The target is the bacterial citrate lyase acyl carrier protein: MEIVKDAVAGTLESSDALVRIGPSPEPGLHLTLESVVQAQFGEAIEHLARVTLAQLGITQAQIAIDDKGALECVLRARVQAAALRAAGKEPSEWSLPG

The starting binder is an antibody Fv, with its heavy (H:) and light (L:) chains each numbered sequentially: VH: QVQLQESGPGLVKPSETLSLTCTVSGFSVFFARWHWVRQAPGKGLEWLGVIGVVAPPDYNTPFTSRLTISVDTSKNQFSLKLSSVTAADTAVYYCARSFKNALDHWGQGTLVTVSS VL: EIVLTQSPDFQSVTPKEKVTITCRASQSVGTILHWYQQKPDQSPKLLIKHASTLESGIPSRFSGSGSGTDFTLTINSLEAEDAATYYCQQYYISSLTFGQGTKLEIK

In silico complex, binder last:
């Protein structure tokens, strides 16, 4: 799946994450993370984001995540939504799994 | 190389609106959060607010009624408007980028004087 | 709002001495605390991020420590060019604050 435009999902509210995704001129996933739990969980958060993108078949993108303490399920959902929007799809078209 | 440059009038009359623009080069404003900070002569740093694309701005509490921060992705700029200024708003105004919650790139600053 | 209180406000220091500046937060900020150096007529410059991580290009005589509410910036073997004002900064959720600053001058 190819990232073709800039897109966002989520908010900067407590217990949420704001995810921005867009095209990258360079191969690979170029991810930056700002998290209120950076020291404790920054590596785990980045790993979850990278795994989620890989599961969607995305291999080239620029990604910025601002995490305000999101649960893993929330973070995954925001990454999925931003990625689908950036690929030109709506979550309803993509068939949201359970 | 990321560079930030403030621009705008250096003199503003009391009760009018102070308006500044920060031009960003070497980095897309879409992928970061962008701050305004000021420093009155001889005083410390005072955070005014922050904006990112599509999220509403966050303002420092004393400024919520007077401050508007906006971003223009087509020009790769973000802007500040501070209404109803007084001499107390005389300061050097800085724009800055946040990365991992720290302000890692700053503009040179521009002095704005509020005077009749 | 999280208030950051620095100590001291001002210190006159001798070259080669060890200098310690403290920053106390009114509530815990974890390790989300950063230190800046500002020389006269210059923009602030990031020195230390996340309490203890030295920013690229900053001399190793600078170090930071602390977590929660109590943080320290240390300059081992002060040099004349270190005369500046130092600020701590936190950014928790949607609020960013600076300490009031600590001015260091060379005797």
């Amino acid at each position: 799946m190819e990232i073709v435009k800039d897109a966002v999902a989520g908010t900067l509210e407590s217990s949420d994450a704001l995810v921005r995704i867009g095209p990258s001129p360079e191969p690979g996933l170029h991810l930056t993370l700002e998290s209120v739990v950076q020291a404790q969980f920054g590596e785990a958060i980045e790993h979850l984001a990278r795994v989620t993108l890989a599961q969607l078949g995305i291999t080239q993108a620029q990604i910025a995540i601002d995490d305000k303490g999101a649960l893993e399920c929330v973070l995954r959902a925001r990454v999925q939504a931003a990625a689908l929007r950036a690929a030109g799809k709506e979550p309803s078209e993509w068939s949201l799994p359970g | 190389q990321v560079q930030l440059q403030e621009s705008g009038p250096g003199l503003v009359k009391p009760s009018e609106t102070l308006s500044l623009t920060c031009t960003v080069s070497g980095f897309s404003v879409f992928f970061a959060r962008w701050h305004w900070v000021r420093q009155a002569p001889g005083k410390g740093l005072e955070w005014l607010g922050v904006i990112g694309v599509v999220a509403p701005p966050d303002y420092n509490t004393p400024f919520t009624s007077r401050l508007t921060i906006s971003v223009d992705t087509s020009k790769n700029q973000f802007s500040l408007k501070l209404s109803s200024v007084t001499a107390a708003d005389t300061a050097v105004y800085y724009c800055a980028r946040s990365f991992k919650n720290a302000l890692d790139h700053w503009g040179q600053g521009t002095l704005v004087t509020v005077s009749s | 709002e999280i208030v950051l209180t620095q100590s001291p406000d001002f210190q006159s220091v001798t070259p080669k001495e060890k200098v310690t500046i403290t920053c106390r937060a009114s509530q815990s900020v974890g390790t989300i605390l950063h230190w800046y150096q500002q020389k006269p007529d210059q923009s602030p410059k990031l020195l230390i991020k996340h309490a203890s991580t030295l920013e690229s290009g900053i001399p190793s005589r600078f170090s930071g420590s602390g977590s929660g509410t109590d943080f320290t910036l240390t300059i081992n073997s002060l040099e004349a060019e270190d005369a500046a004002t130092y600020y701590c900064q936190q950014y928790y959720i949607s609020s960013l604050t600076f300490g009031q600053g600590t001015k260091l001058e060379i005797k």

All structures and outcomes here are computed predictions, untested by experiment.

What happens with glutamine in place of H:Phe30?

Result: The design underperforms the starting antibody in silico, so phenylalanine stays. The mutation trades an aromatic ring in CDR-H1 for a polar amide. Neither version settles into a reliable position on the target, so contacts cannot explain the difference.

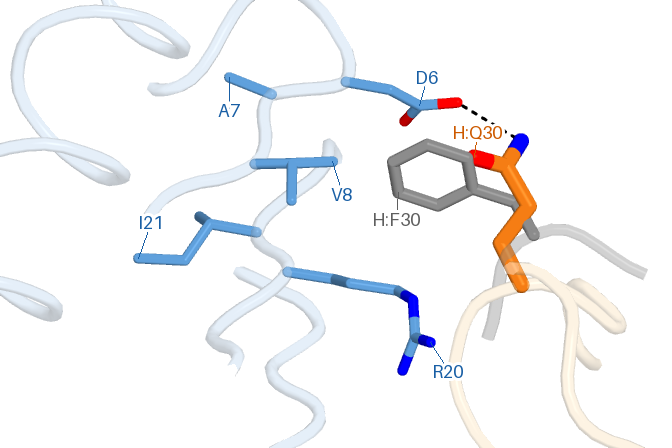
Glutamine (orange) in place of H:Phe30 (gray), with target residues including Asp6, Val8 and Arg20 in blue. The close-ups each come from a single predicted structure, whose polar contacts are dashed; the text goes by what most predictions agree on, which may be fewer bonds.

How does aspartate fare in place of H:Phe99?

Result: This design outperforms the start in silico by a wide margin and becomes the best design so far. The antibody now adopts a well-defined pose. In CDR-H3, the aspartate rests against the target's Thr32 and hydrogen-bonds to the backbone of Leu33, while its own backbone bonds to Glu34.

A short polar side chain probably suits this strand's exposed backbone better than a bulky ring does. The gain comes despite the nearby negative charge of the target's Glu34.

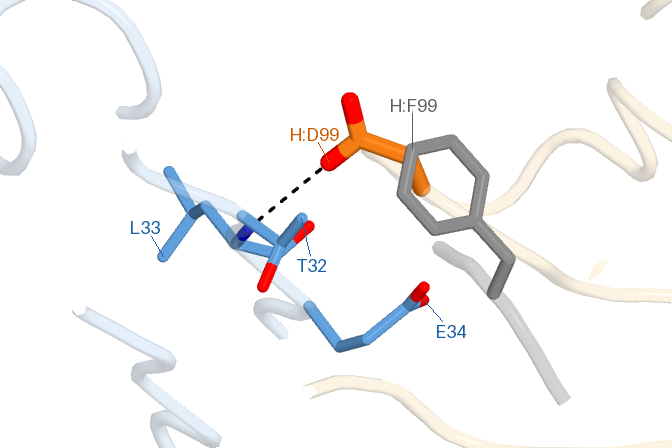
Aspartate in place of H:Phe99, with target residues Thr32, Leu33 and Glu34.

What does tyrosine do in place of H:Phe31?

Result: It underperforms the best design so far in silico and is dropped. This CDR-H1 phenylalanine lies across the target's Arg20, Ile21, Gly22, Gln62 and Ala64, with a backbone hydrogen bond to Thr32. Tyrosine keeps all but the Arg20 contact and adds hydrogen bonds to the target's Asp6 and the backbone of Gly22. Those bonds may not repay the lost packing and the cost of stripping water from a hydroxyl.

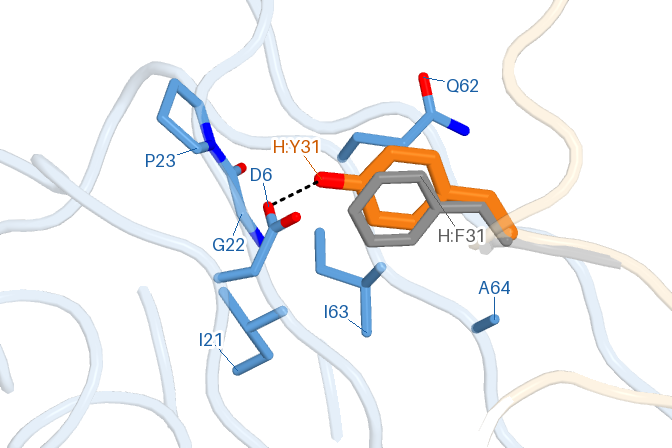
Tyrosine in place of H:Phe31, with target residues including Asp6, Ile21, Gly22, Gln62 and Ala64.

What about alanine in place of H:Val54, together with arginine in place of H:Lys100?

Result: The pair outperforms the best design so far in silico, and both mutations carry forward. In CDR-H2, valine sits against the target's Val8, whereas alanine only grazes Val8 and Leu18. In CDR-H3, arginine preserves lysine's contacts with the target: a salt bridge to Glu46, packing against Gln38 and a backbone-to-backbone hydrogen bond with Leu33. It also bonds to the backbone of Leu31, plausibly because its guanidinium group offers more hydrogen-bond donors.

Elsewhere, H:Arg33 gains a salt bridge to the target's Asp66, and the backbone of H:Val53 bonds to the target's Arg20. Since the mutations arrive together, neither can take sole credit.

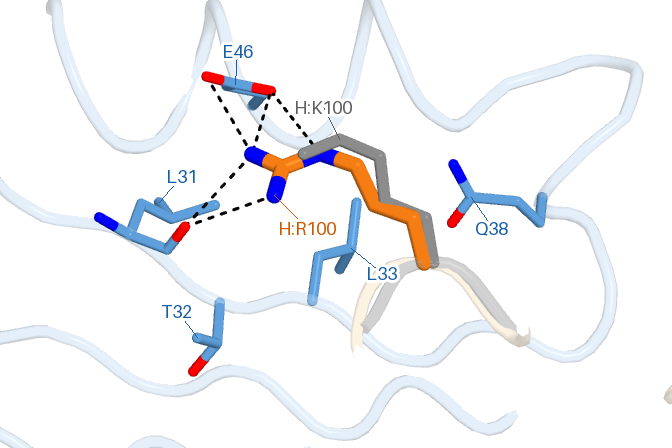
Arginine in place of H:Lys100, with target residues Leu31, Thr32, Leu33, Gln38 and Glu46.

What follows from aspartate in place of H:Ala54?

Result: In silico, the design underperforms the best design so far, and alanine remains. Both side chains merely brush the target's Val8 and Leu18, but with aspartate, H:Phe30 loses its backbone hydrogen bond to the target's Arg20. A charge is probably unwelcome beside this nonpolar patch.

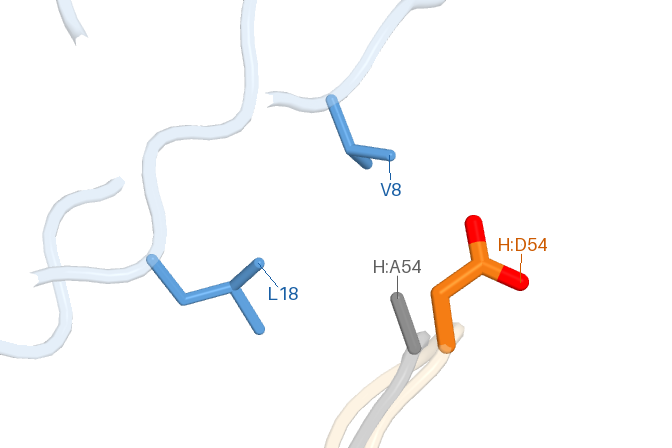
Aspartate in place of H:Ala54, with target residues Val8 and Leu18.

On the light chain, what is the effect of tyrosine in place of L:Ile93?

Result: The design roughly matches the best design so far in silico, so isoleucine stays. In CDR-L3, isoleucine makes only glancing contact with the target's Val36, while the larger ring packs against it. That closer contact brings no clear benefit.

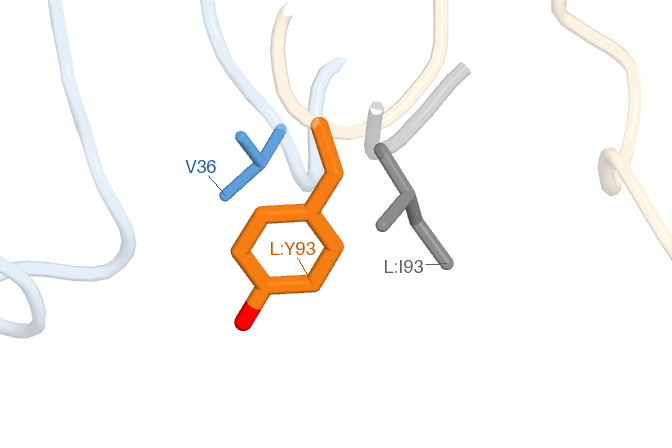
Tyrosine in place of L:Ile93, with target residue Val36.

How does tryptophan do in place of L:Gly30?

Result: It comes out about level in silico and is not kept. Glycine at this CDR-L1 position has no lasting contact with the target, while tryptophan reaches the target's Ala39 and Gln40. Covering this extra surface apparently adds little.

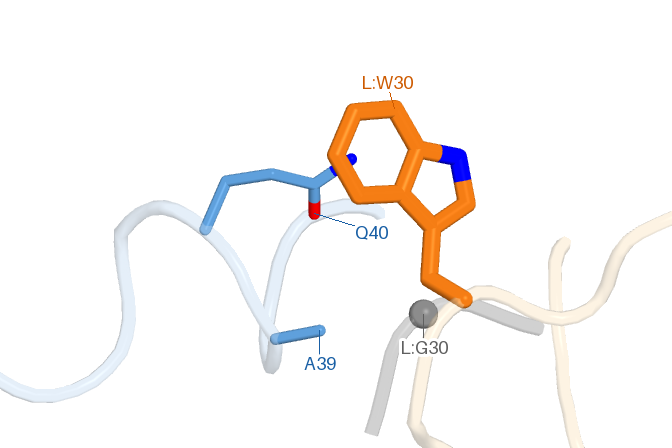
Tryptophan in place of L:Gly30, with target residues Ala39 and Gln40.

What changes with histidine in place of H:Phe27?

Result: This version underperforms the best design so far in silico and is set aside. The CDR-H1 phenylalanine leans on the target's Gln62, whereas histidine only skims Gln62 and Thr32. Packing does appear elsewhere, between H:Phe31 and the target's Arg20 and Ile63, and between L:His50 and the target's Gln38. Even so, the smaller, more polar ring seems a poorer fit.

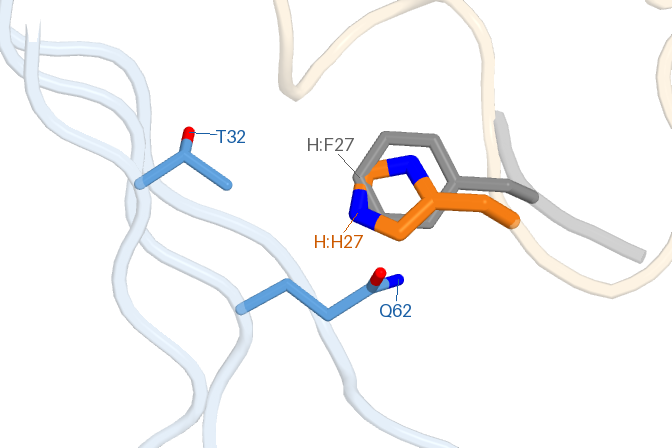
Histidine in place of H:Phe27, with target residues Thr32 and Gln62.

What comes of tyrosine in place of H:Ser98?

Result: The design underperforms heavily in silico, so the best design so far keeps its serine. That small CDR-H3 residue hydrogen-bonds to the target's Glu34. Tyrosine only presses against the glutamate, and the backbone bonds from H:Asp99 and H:Asn101 to it also disappear.

H:Arg33 gains a salt bridge to the same glutamate but comes close to the target's like-charged Lys68, and L:His50 picks up contact with the target's Gln38. The likely problem is a large ring crowding a spot suited to a small hydrogen-bonding group.

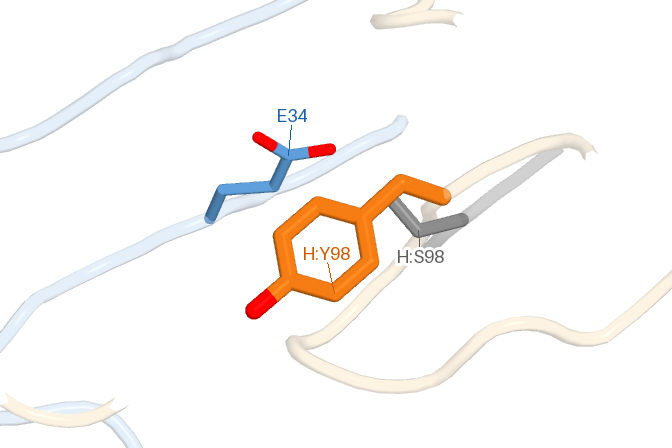
Tyrosine in place of H:Ser98, with target residue Glu34.

How does the design respond to asparagine in place of L:Tyr92?

Result: It outperforms the best design so far in silico and takes its place. Both residues at this CDR-L3 position scarcely reach the target's Val36, so local contacts do not explain the gain.

The changes lie elsewhere. H:Arg33 switches its salt bridge from the target's Asp66 to Glu34, while H:Phe27 and L:His50 gain packing against the target's Thr32 and Gln38, respectively. H:Asp99 and H:Asn101 lose their backbone bonds to the target's Glu34. Removing the ring may let the surrounding loops settle differently.

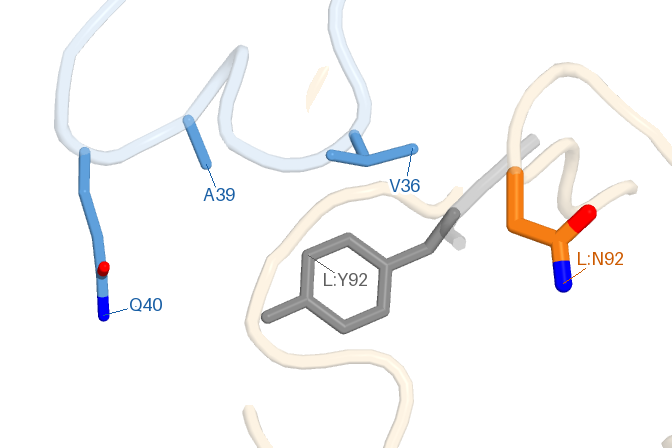
Asparagine in place of L:Tyr92, with target residues Val36, Ala39 and Gln40.

Next door, what does glycine do in place of L:Ile93?

Result: Against the new best design so far, it underperforms in silico and is dropped. With L:Asn92 present, the isoleucine nestles among the target's Leu12, Glu34, Ser35, Val36 and Lys68. Glycine offers just a backbone hydrogen bond to that lysine.

The target's Glu34 also loses its salt bridge with H:Arg33 and its contacts with L:Tyr91. A restored backbone bond from H:Asp99 and new packing by L:Ile32 do not compensate. Together with the neutral tyrosine result, this suggests that the position needs a substantial side chain.

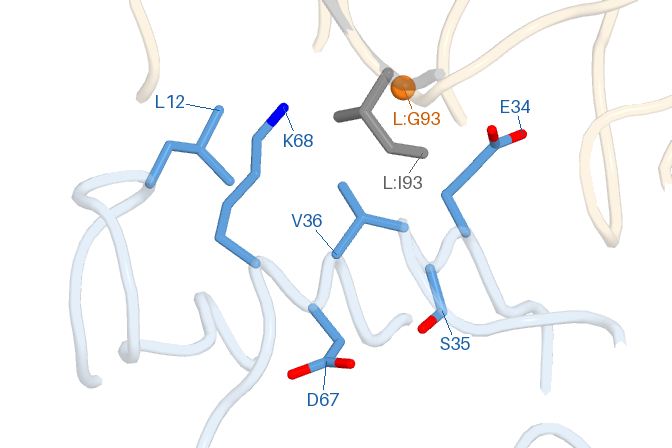
Glycine in place of L:Ile93, with target residues including Leu12, Glu34, Ser35, Val36 and Lys68.

What about asparagine in place of L:Ile32?

Result: The two designs are about even in silico, and isoleucine is retained. From CDR-L1, it lightly brushes the target's Ser35, Val36, Gln38 and Ala39, while asparagine brushes only Ala39. Such faint contacts probably leave little to lose.

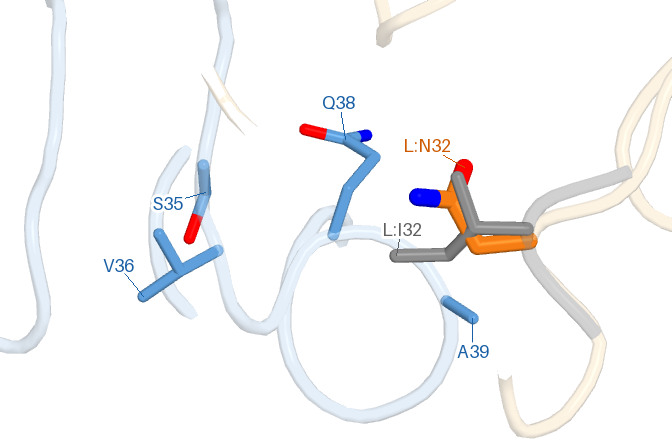
Asparagine in place of L:Ile32, with target residues Ser35, Val36, Gln38 and Ala39.

What happens with glutamate in place of H:Arg100?

Result: The charge reversal underperforms the best design so far in silico and is not adopted. The backbone bond with the target's Leu33 and the packing against Gln38 survive, but the Glu46 salt bridge, the Leu31 hydrogen bond and the Leu33 packing go. H:Phe27, H:Arg33 and L:Tyr91 lose packing too, although H:Asp99 regains its backbone bond to the target's Glu34. An acid is presumably a poor neighbor for the target's Glu46.

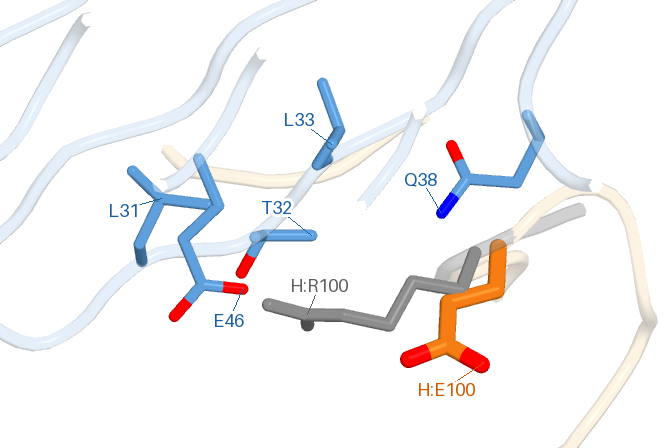
Glutamate in place of H:Arg100, with target residues Leu31, Thr32, Leu33, Gln38 and Glu46.

And with asparagine in place of H:Arg100?

Result: This design also underperforms in silico, so arginine stays. Asparagine keeps the backbone bond with the target's Leu33 and both packs against and hydrogen-bonds to Gln38, but it lacks the links to Glu46 and Leu31. At the target's Glu34, the H:Asp99 backbone bond returns and the H:Arg33 packing is lost. Since a neutral residue falls short too, arginine's reach and positive charge both appear useful.

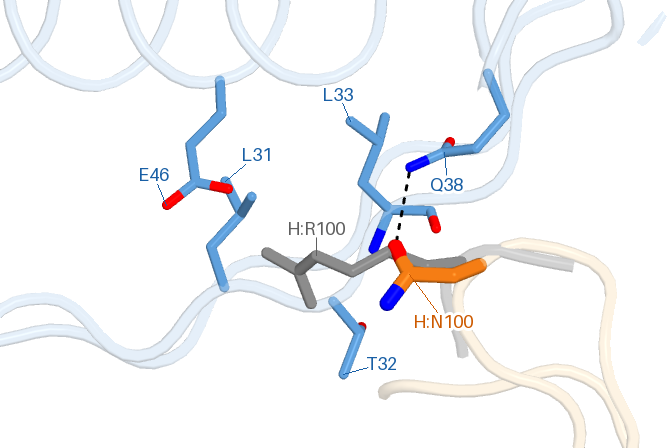
Asparagine in place of H:Arg100, with target residues Leu31, Thr32, Leu33, Gln38 and Glu46.

How does glutamate fare in place of L:Ser94?

Result: In silico it is on a par with the best design so far, which stays unchanged. The CDR-L3 serine hydrogen-bonds to the target's Lys68, whereas glutamate lies against that lysine and forms a salt bridge. The cost of pulling both charges away from water may cancel their attraction.

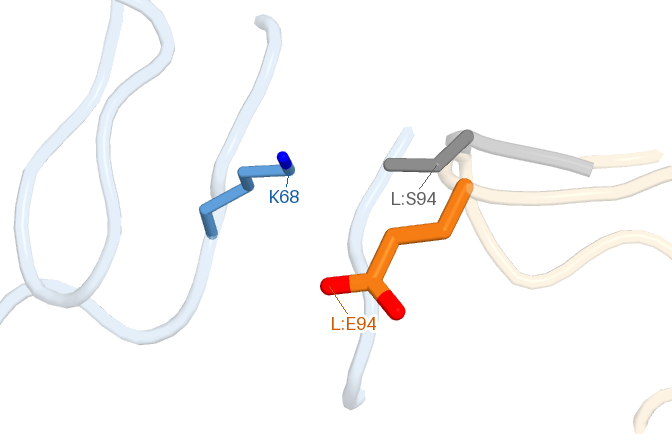
Glutamate in place of L:Ser94, with target residue Lys68.

The best design overall carries alanine in place of H:Val54, aspartate in place of H:Phe99, arginine in place of H:Lys100 and asparagine in place of L:Tyr92. It far outperforms the start in silico, and its interface is predicted with confidence.

Its sequence is: VH: QVQLQESGPGLVKPSETLSLTCTVSGFSVFFARWHWVRQAPGKGLEWLGVIGVAAPPDYNTPFTSRLTISVDTSKNQFSLKLSSVTAADTAVYYCARSDRNALDHWGQGTLVTVSS VL: EIVLTQSPDFQSVTPKEKVTITCRASQSVGTILHWYQQKPDQSPKLLIKHASTLESGIPSRFSGSGSGTDFTLTINSLEAEDAATYYCQQYNISSLTFGQGTKLEIK

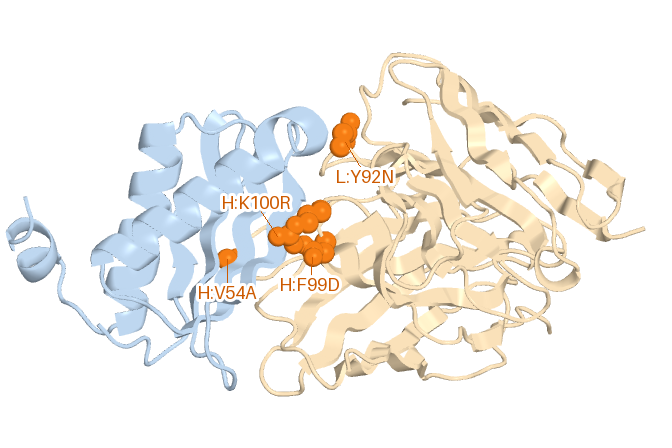
The final complex, with the target in pale blue, the binder in pale orange and the side chains that differ from the start as orange spheres.

The predictions favor a binder whose CDR-H3 makes polar contacts along the target's strand from Leu31 to Ser35. That means a small hydrogen-bonding residue at H:98, a short polar one such as aspartate at H:99, and a long, positively charged one at H:100 to reach the target's Glu46. H:Arg33 and L:Tyr91 join H:Ser98 around the target's Glu34.

Around this core, they favor phenylalanine at H:27, H:30 and H:31, with H:Phe30 covering the target's Asp6, Val8 and Arg20. They also prefer a small nonpolar residue at H:54, asparagine over tyrosine at L:92, and a sizable side chain such as isoleucine at L:93.

By the same predictions, the things to avoid are bulky rings at H:98 and H:99, more polar replacements for the CDR-H1 phenylalanines, an acid at H:54, loss of the positive charge at H:100, and glycine at L:93. Extra packing at L:30 or a salt bridge at L:94 brings no clear predicted gain.